# Mutating a nanobody against pear ribonuclease S-3

A glutamine set among helical leucines and isoleucines marks the site examined on ribonuclease S-3 of Pyrus pyrifolia. Every structure and binding outcome described here came from prediction, and nothing was measured.

Target sequence: YDYFQFTQQYQLAVCNSNRTLCKDPPDKLFTVHGLWPSNMVGPDPSKCPIKNIRKREKLLEHQLEIIWPNVFDRTKNNLFWDKEWMKHGSCGYPTIDNENHYFETVIKMYISKKQNVSRILSKAKIEPDGKKRALLDIENAIRNGADNKKPKLKCQKKGTTTELVEITLCSDKSGEHFIDCPHPFEPISPHYCPTNNIKY

Starting nanobody (VHH): EVQLVESGGGVVQPGGSLRLSCAASGFTISDYMMSWVRQAPGKGPEWVSSIFSFRDARLYADSVKGRFTISRDNSKNTLYLQMNSLRPEDTALYYCAKEFLSVESNRGYSSQGTLVTVSS

Modelled complex:
Amino acid sequence: YDYFQFTQQYQLAVCNSNRTLCKDPPDKLFTVHGLWPSNMVGPDPSKCPIKNIRKREKLLEHQLEIIWPNVFDRTKNNLFWDKEWMKHGSCGYPTIDNENHYFETVIKMYISKKQNVSRILSKAKIEPDGKKRALLDIENAIRNGADNKKPKLKCQKKGTTTELVEITLCSDKSGEHFIDCPHPFEPISPHYCPTNNIKY
Amino acid sequence: EVQLVESGGGVVQPGGSLRLSCAASGFTISDYMMSWVRQAPGKGPEWVSSIFSFRDARLYADSVKGRFTISRDNSKNTLYLQMNSLRPEDTALYYCAKEFLSVESNRGYSSQGTLVTVSS
């Protein structure tokens, strides 16, 4: 892999999907979707051989319940974490050494390194109040929290409304430095974010 | 310089209550996840509770859920632990920590802590 995607999802928008009913009320908050080893060219790695077996510690699970819930059903948190580790985290060697290290790294990114995009947006006075936003305002706010590096934004249509659903921050293979996200959604994608009128 | 000073410990009977304080200097506690950790005689450190920098989300070890309450006063830069329904097994040295994720990540900074003794 060449870089990392750190993807966070907006719970309210995730629950607005026409295909899935949330069992738990969503918060107006971005929480972790995943940390994904990714390639600049070609398909991203998936389900890699596990080099070092070390299960996540129970202390981390308490923190993951807050920052990385299964938005659809909190009773299925462990299934969600298992899937994200096995599919994505397993491919992050040597930067990600084991399962416990994977989840500890993401907790540090979200909390200690202040990569929580809800916090970044709030510092730019962009609050989750349902108002429509310009794309550039959202992008500039995230850039200010990510060393001026370009994020990847994911939108979705609900009826006639387009809403922000995910924000991805990208980092180099060491996980230490932000980079520009290389693969924005194309205009024909159902996930393309228009220049204006993005509900948040 | 980061400093954490604990207080409020003492000797109490089973079923009693204590309130611990952790005064912080050199950083703003509202910007970080703050934790209480305890160490019983002859045992390793045990995580007790955390409060997050966002939403005031609060976490508790199973052994203290429903009995202990973590809080903070941002105007005083102080973390608190209200301990109710105390049991002999709660006897330990209690200390606060900035961004406690594991015993290893916290071993490089030590405070004196405050001793809690629960005995009849």

Numbering is sequential along each chain and follows no antibody scheme. Initially, binder M33, F52 and L59 surrounded that glutamine, target Q63, while binder D31 and R55 formed salt bridges with target R119 and D27, respectively. Each trial applied script-chosen mutations to the parent, the best design up to that point.

## Trial 1: V103→M

Binding to the target after V103→M was predicted to be greatly improved. The valine had no steady contact, whereas methionine lay against target L59 and made a backbone hydrogen bond to target E57. Binder L101 also gained a backbone bond to target Q63, suggesting that the longer hydrophobic side chain helped seat the loop. This variant became the parent.

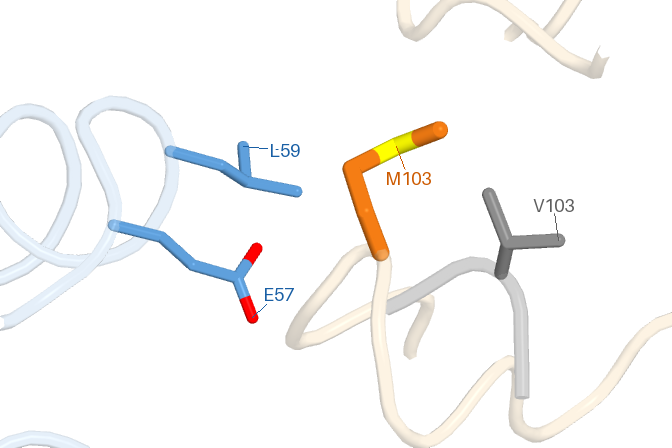
V103→M, with the old side chain in gray, the new one in orange, and target E57 and L59 in blue. Dashes in these pictures mark polar contacts in a single prediction; some don't hold up in repeat predictions, and the text doesn't count them.

## Trial 2: R55→L + L59→S + E104→T

According to the prediction, R55→L + L59→S + E104→T bound far worse than the parent. Leucine and threonine gave up salt bridges to target D27 and R54, respectively, and serine no longer reached target H62 or Q63. The pose shifted, but no single loss could be blamed.

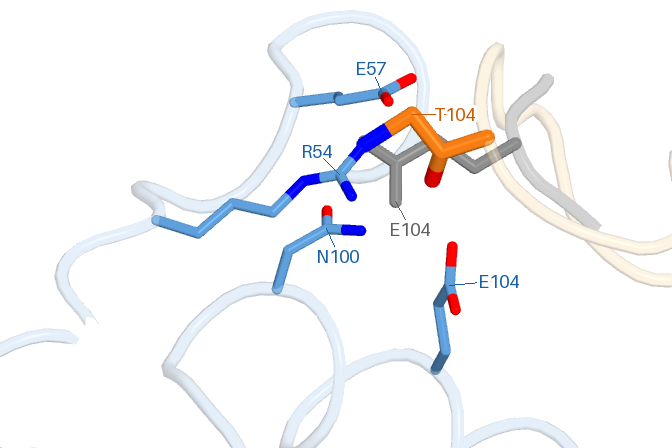
Binder E104→T beside target R54, E57, N100 and E104.

## Trial 3: D31→E + E99→Q + S102→V

Under D31→E + E99→Q + S102→V, the modelled interaction was strongly disfavoured. In the parent, binder D31 and E99 had made polar contacts with target K114, and binder S102 with target E104. The variant could not be placed reliably, so its contacts offered no explanation.

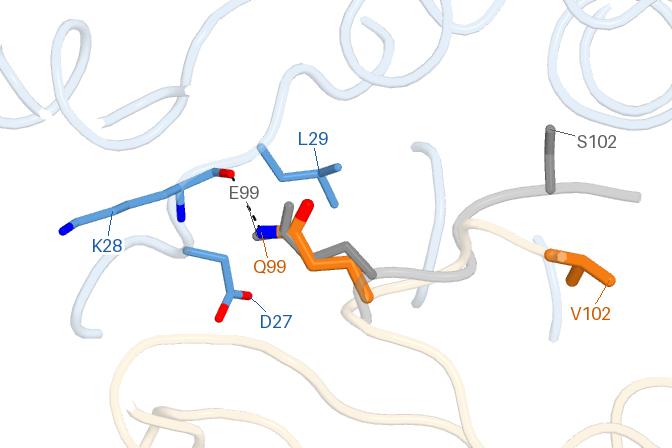
E99→Q + S102→V, with the old binder laid onto the new pose and target D27, K28 and L29 drawn.

## Trial 4: M33→L + F100→L + N106→F

Predicted binding after M33→L + F100→L + N106→F was reduced. The leucines preserved packing on target L59, Q63 and I111, and position 106 remained without a steady partner. The backbone bond to target Q63 moved from binder residue 101 to 100, perhaps reflecting a less suitable loop arrangement.

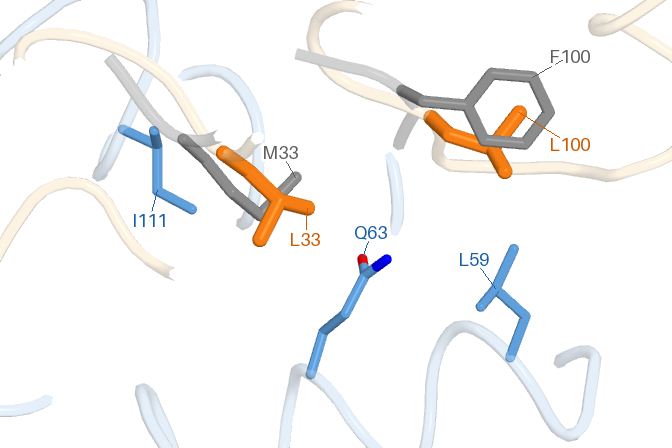
M33→L + F100→L with target L59, Q63 and I111.

## Trial 5: S105→E

The S105→E variant was predicted to bind far worse than the parent. Serine had hydrogen-bonded to target E104; glutamate found no lasting contact, and the pose moved. Repulsion between the two carboxylates was a plausible cause.

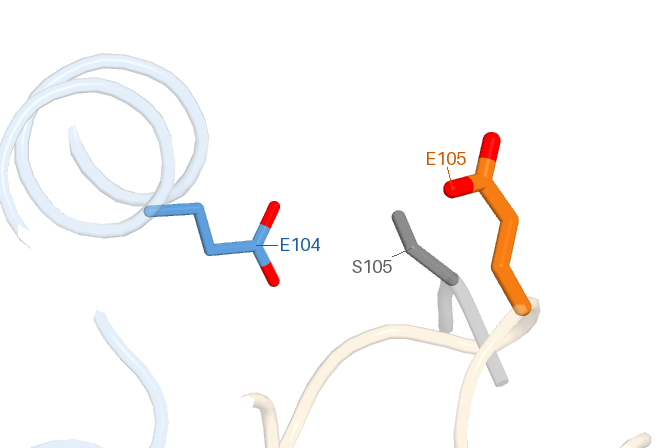
S105→E beside target E104.

## Trial 6: M33→Q + S102→P + E104→L

With M33→Q + S102→P + E104→L, interaction was computed to be heavily disfavoured. The mutations removed a methionine touching target Q63 and I111, a serine bonded to target E104, and a glutamate paired with target R54. Proline may also have strained the loop, but no trustworthy pose emerged.

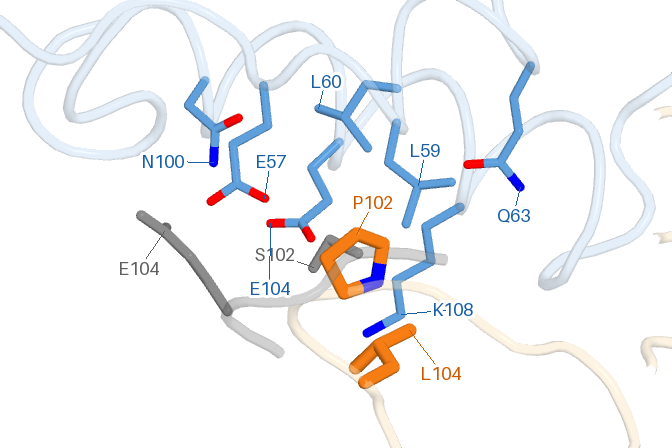
Binder S102→P + E104→L with target E57, Q63, N100 and E104.

## Trial 7: F54→L + A57→M + F100→M

Modelled binding after F54→L + A57→M + F100→M fell sharply. Binder residue 54 lost target I66, I67 and Y110, residue 57 merely grazed target I66, and residue 100 left target L59 for target E104, I107 and K108. The pose shifted, possibly because the new side chains, although hydrophobic, had different shapes.

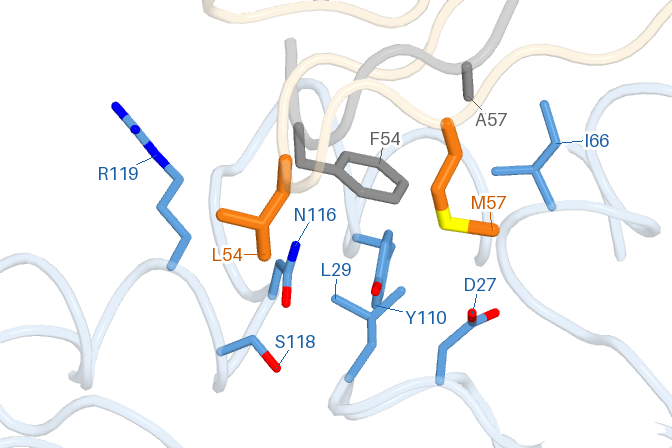
F54→L + A57→M with target D27, L29, I66 and Y110.

## Trial 8: M33→L + R58→K + L101→I

According to the prediction, M33→L + R58→K + L101→I bound better than the parent, which it replaced. Isoleucine retained the contacts of binder L101 and added target E104 and I111, suggesting that its branching fitted this helix. Binder residue 33 kept target I111 but lost Q63, and position 58 stayed unengaged. No mutation was isolated as the cause.

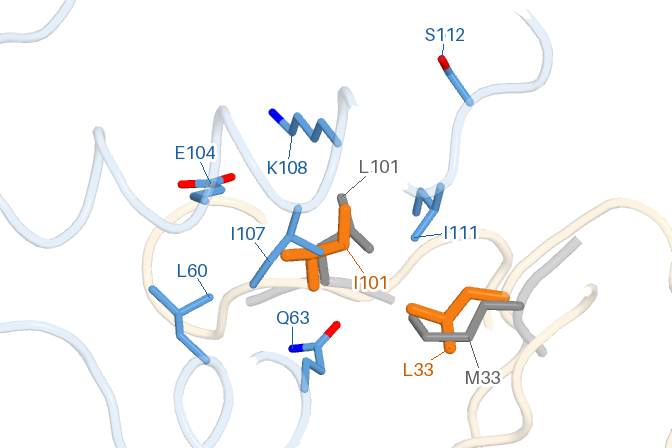
L101→I + M33→L with target Q63, I107, K108 and I111.

## Trial 9: L33→M + I101→L + M103→V

Under L33→M + I101→L + M103→V, the predicted interaction was strongly disfavoured. These reversions restored the starting sequence except at position 58. Binder L101 touched only target K108, and V103 lost target E57 and L59. With both backbone bonds gone, the loop was probably less well anchored.

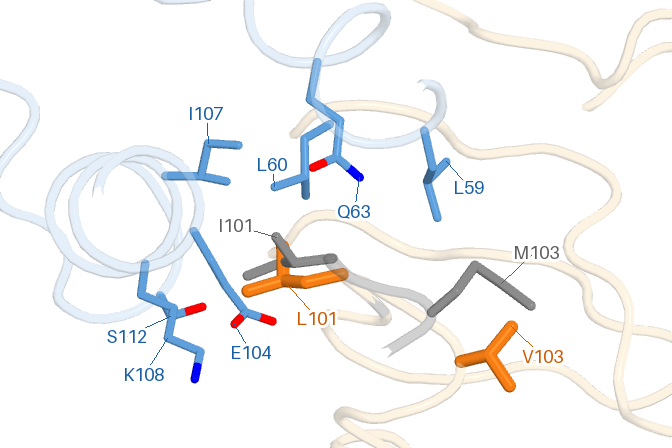
I101→L + M103→V with target L59, Q63, I107 and K108.

## Trial 10: S53→P + A57→P + E104→R

Computed binding after S53→P + A57→P + E104→R was improved, and all three mutations were carried forward. The prolines rested on target I111 and I66, respectively, and may have stiffened their loop. Arginine exchanged the glutamate's polar bonds for packing on target R54, E57 and N100, relieving a like-charge approach to E57 but creating one to R54. Binder D31 also regained its bridge to target R119. The contributions could not be separated.

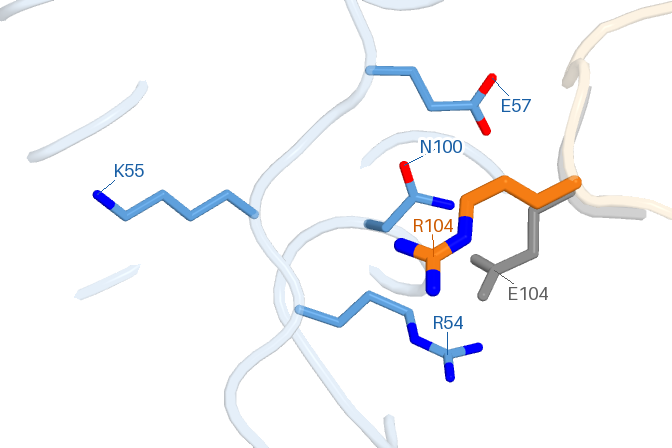
Binder E104→R with target R54, K55, E57 and N100.

## Trial 11: I101→Y

The I101→Y variant was expected to bind slightly worse than the parent. Tyrosine kept the isoleucine's contacts and added target E104. However, binder L33 and M103 lost their packing on target I111 and L59, as though the ring had displaced its neighbours.

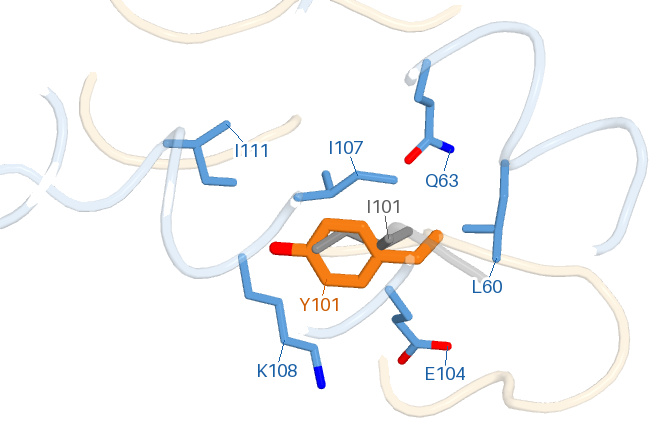
I101→Y with target Q63, E104, I107 and I111.

## Trial 12: S30→G + P57→A + S105→R

With S30→G + P57→A + S105→R, the modelled interaction was disfavoured. Arginine replaced a hydrogen bond to target E104 with a salt bridge, alanine still touched target I66, and glycine lost a marginal contact with target R119. Binder D31 lost its bridge to that arginine. Added backbone flexibility may have outweighed the new charge pair.

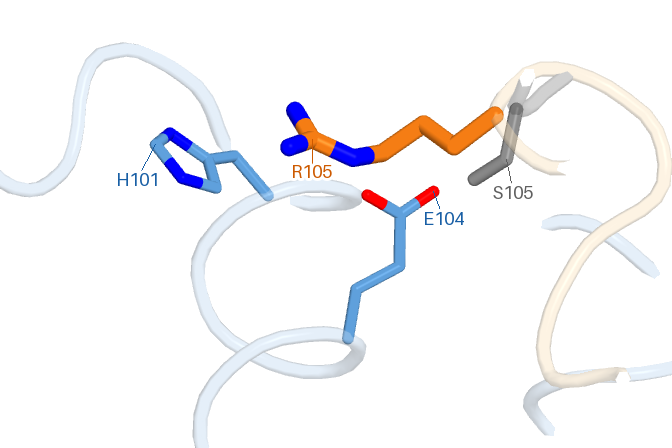
S105→R beside target H101 and E104.

## Trial 13: P57→A + M103→L + R104→E

Binding after P57→A + M103→L + R104→E was predicted to be reduced. Alanine only brushed target I66, and leucine kept the backbone bond to target E57 without reaching target L59. Glutamate restored the bridge to target R54, which apparently did not compensate for the lost packing.

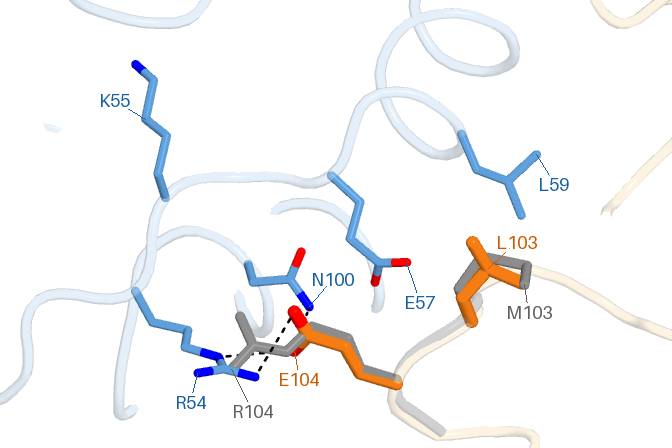
R104→E + M103→L with target R54, E57, L59 and N100.

## Trial 14: F52→I + F54→W + M103→N

According to the prediction, F52→I + F54→W + M103→N bound worse than the parent. Binder F52 had spanned target Q63, I66, I67 and I111, of which isoleucine retained only I66. Tryptophan lost target L29 and asparagine lost target L59. Each mutation thinned the hydrophobic contact, so any could have contributed.

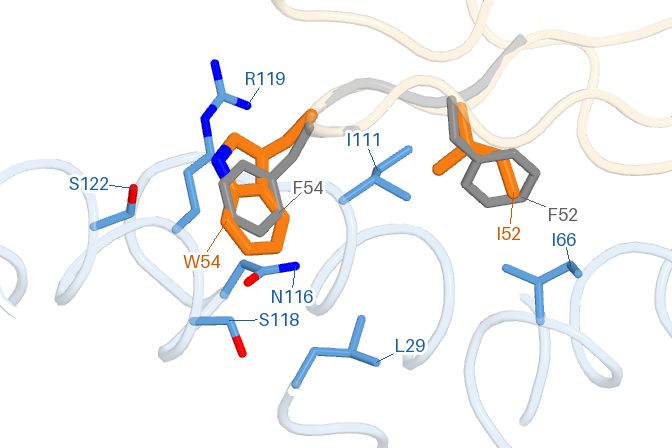
F54→W + F52→I with target L29, I66, I111 and R119.

## Trial 15: E99→W

Under E99→W, interaction was computed to be disfavoured. Both side chains lay against target I111, so the indole gained no new partner. Binder R55 left target K28 and L29 for a salt bridge with target E127, but the contacts did not clearly explain the result.

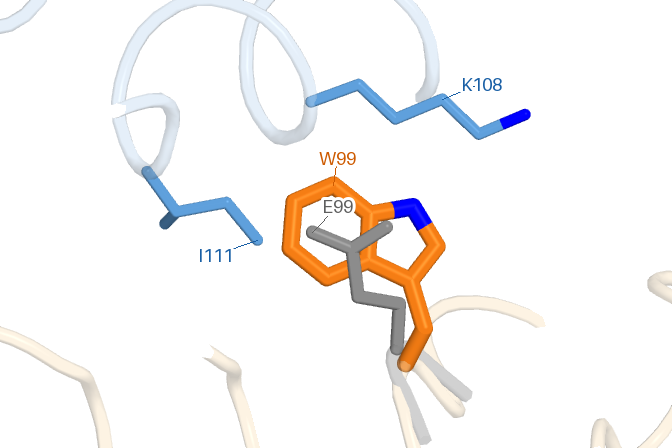
E99→W beside target K108 and I111.

## Trial 16: I101→F

Predicted binding after I101→F was reduced. Like tyrosine, phenylalanine added target E104 while binder L33 and M103 lost their packing. Here the backbone bond to target Q63 also passed to binder F100. An aromatic ring seemed too bulky for this position.

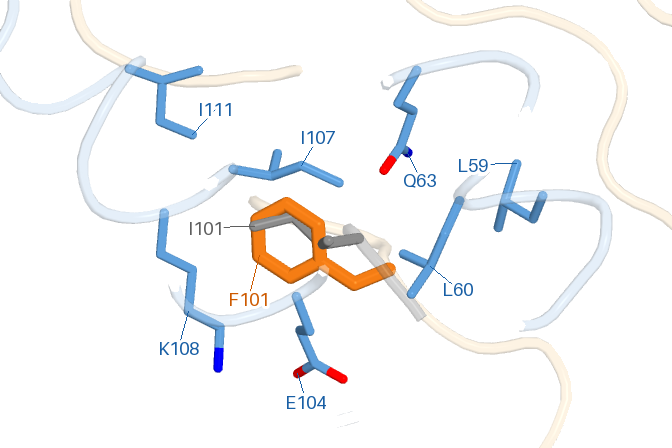
I101→F with target L59, Q63, E104 and I111.

## Trial 17: L33→Q + P57→A + I101→L

The L33→Q + P57→A + I101→L variant was predicted to bind far worse than the parent. Glutamine added a hydrogen bond to target Q63, and alanine kept target I66. Leucine, however, lost target Q63, I107 and I111, a likely contributor that was not tested alone.

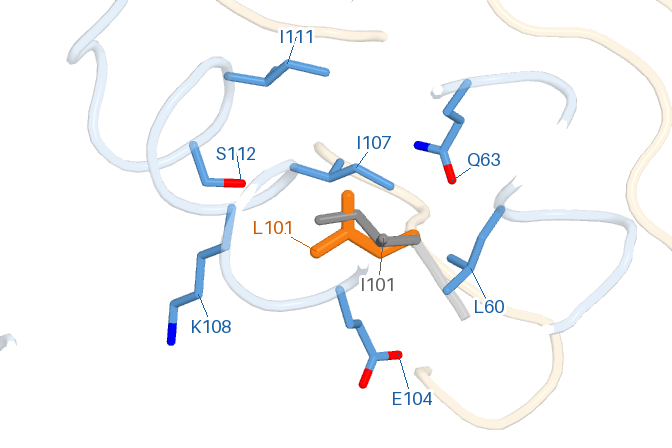
I101→L with target Q63, I107, K108 and I111.

## The final design and what the target favours

The best design came from trial 10 and was predicted to bind far better than the start. It carried M33→L + S53→P + A57→P + R58→K + L101→I + V103→M + E104→R.

Final sequence: EVQLVESGGGVVQPGGSLRLSCAASGFTISDYLMSWVRQAPGKGPEWVSSIFPFRDPKLYADSVKGRFTISRDNSKNTLYLQMNSLRPEDTALYYCAKEFISMRSNRGYSSQGTLVTVSS

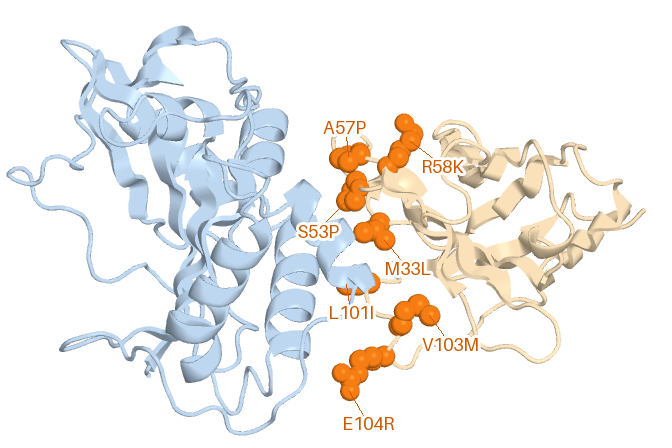
The final complex, with the target pale blue, the binder pale orange, and side chains differing from the start as orange spheres.

The predictions favoured close hydrophobic packing around target Q63, supported by backbone hydrogen bonds. The clearest preference was for methionine at binder position 103, which reached target L59 where valine, leucine and asparagine did not. Position 101 suited isoleucine against target I107, K108 and I111, and position 105 suited a small hydrogen-bond donor facing target E104.

Evidence from combined mutations also supported phenylalanines at binder positions 52 and 54, prolines at 53 and 57, leucine at 59, serine at 102 and arginine at 104. The predictions argued against aromatic rings at binder position 101, tryptophan at 99 and glutamate at 105. They also argued against trading packing for charge pairs, since several variants gained a salt bridge and still fared worse.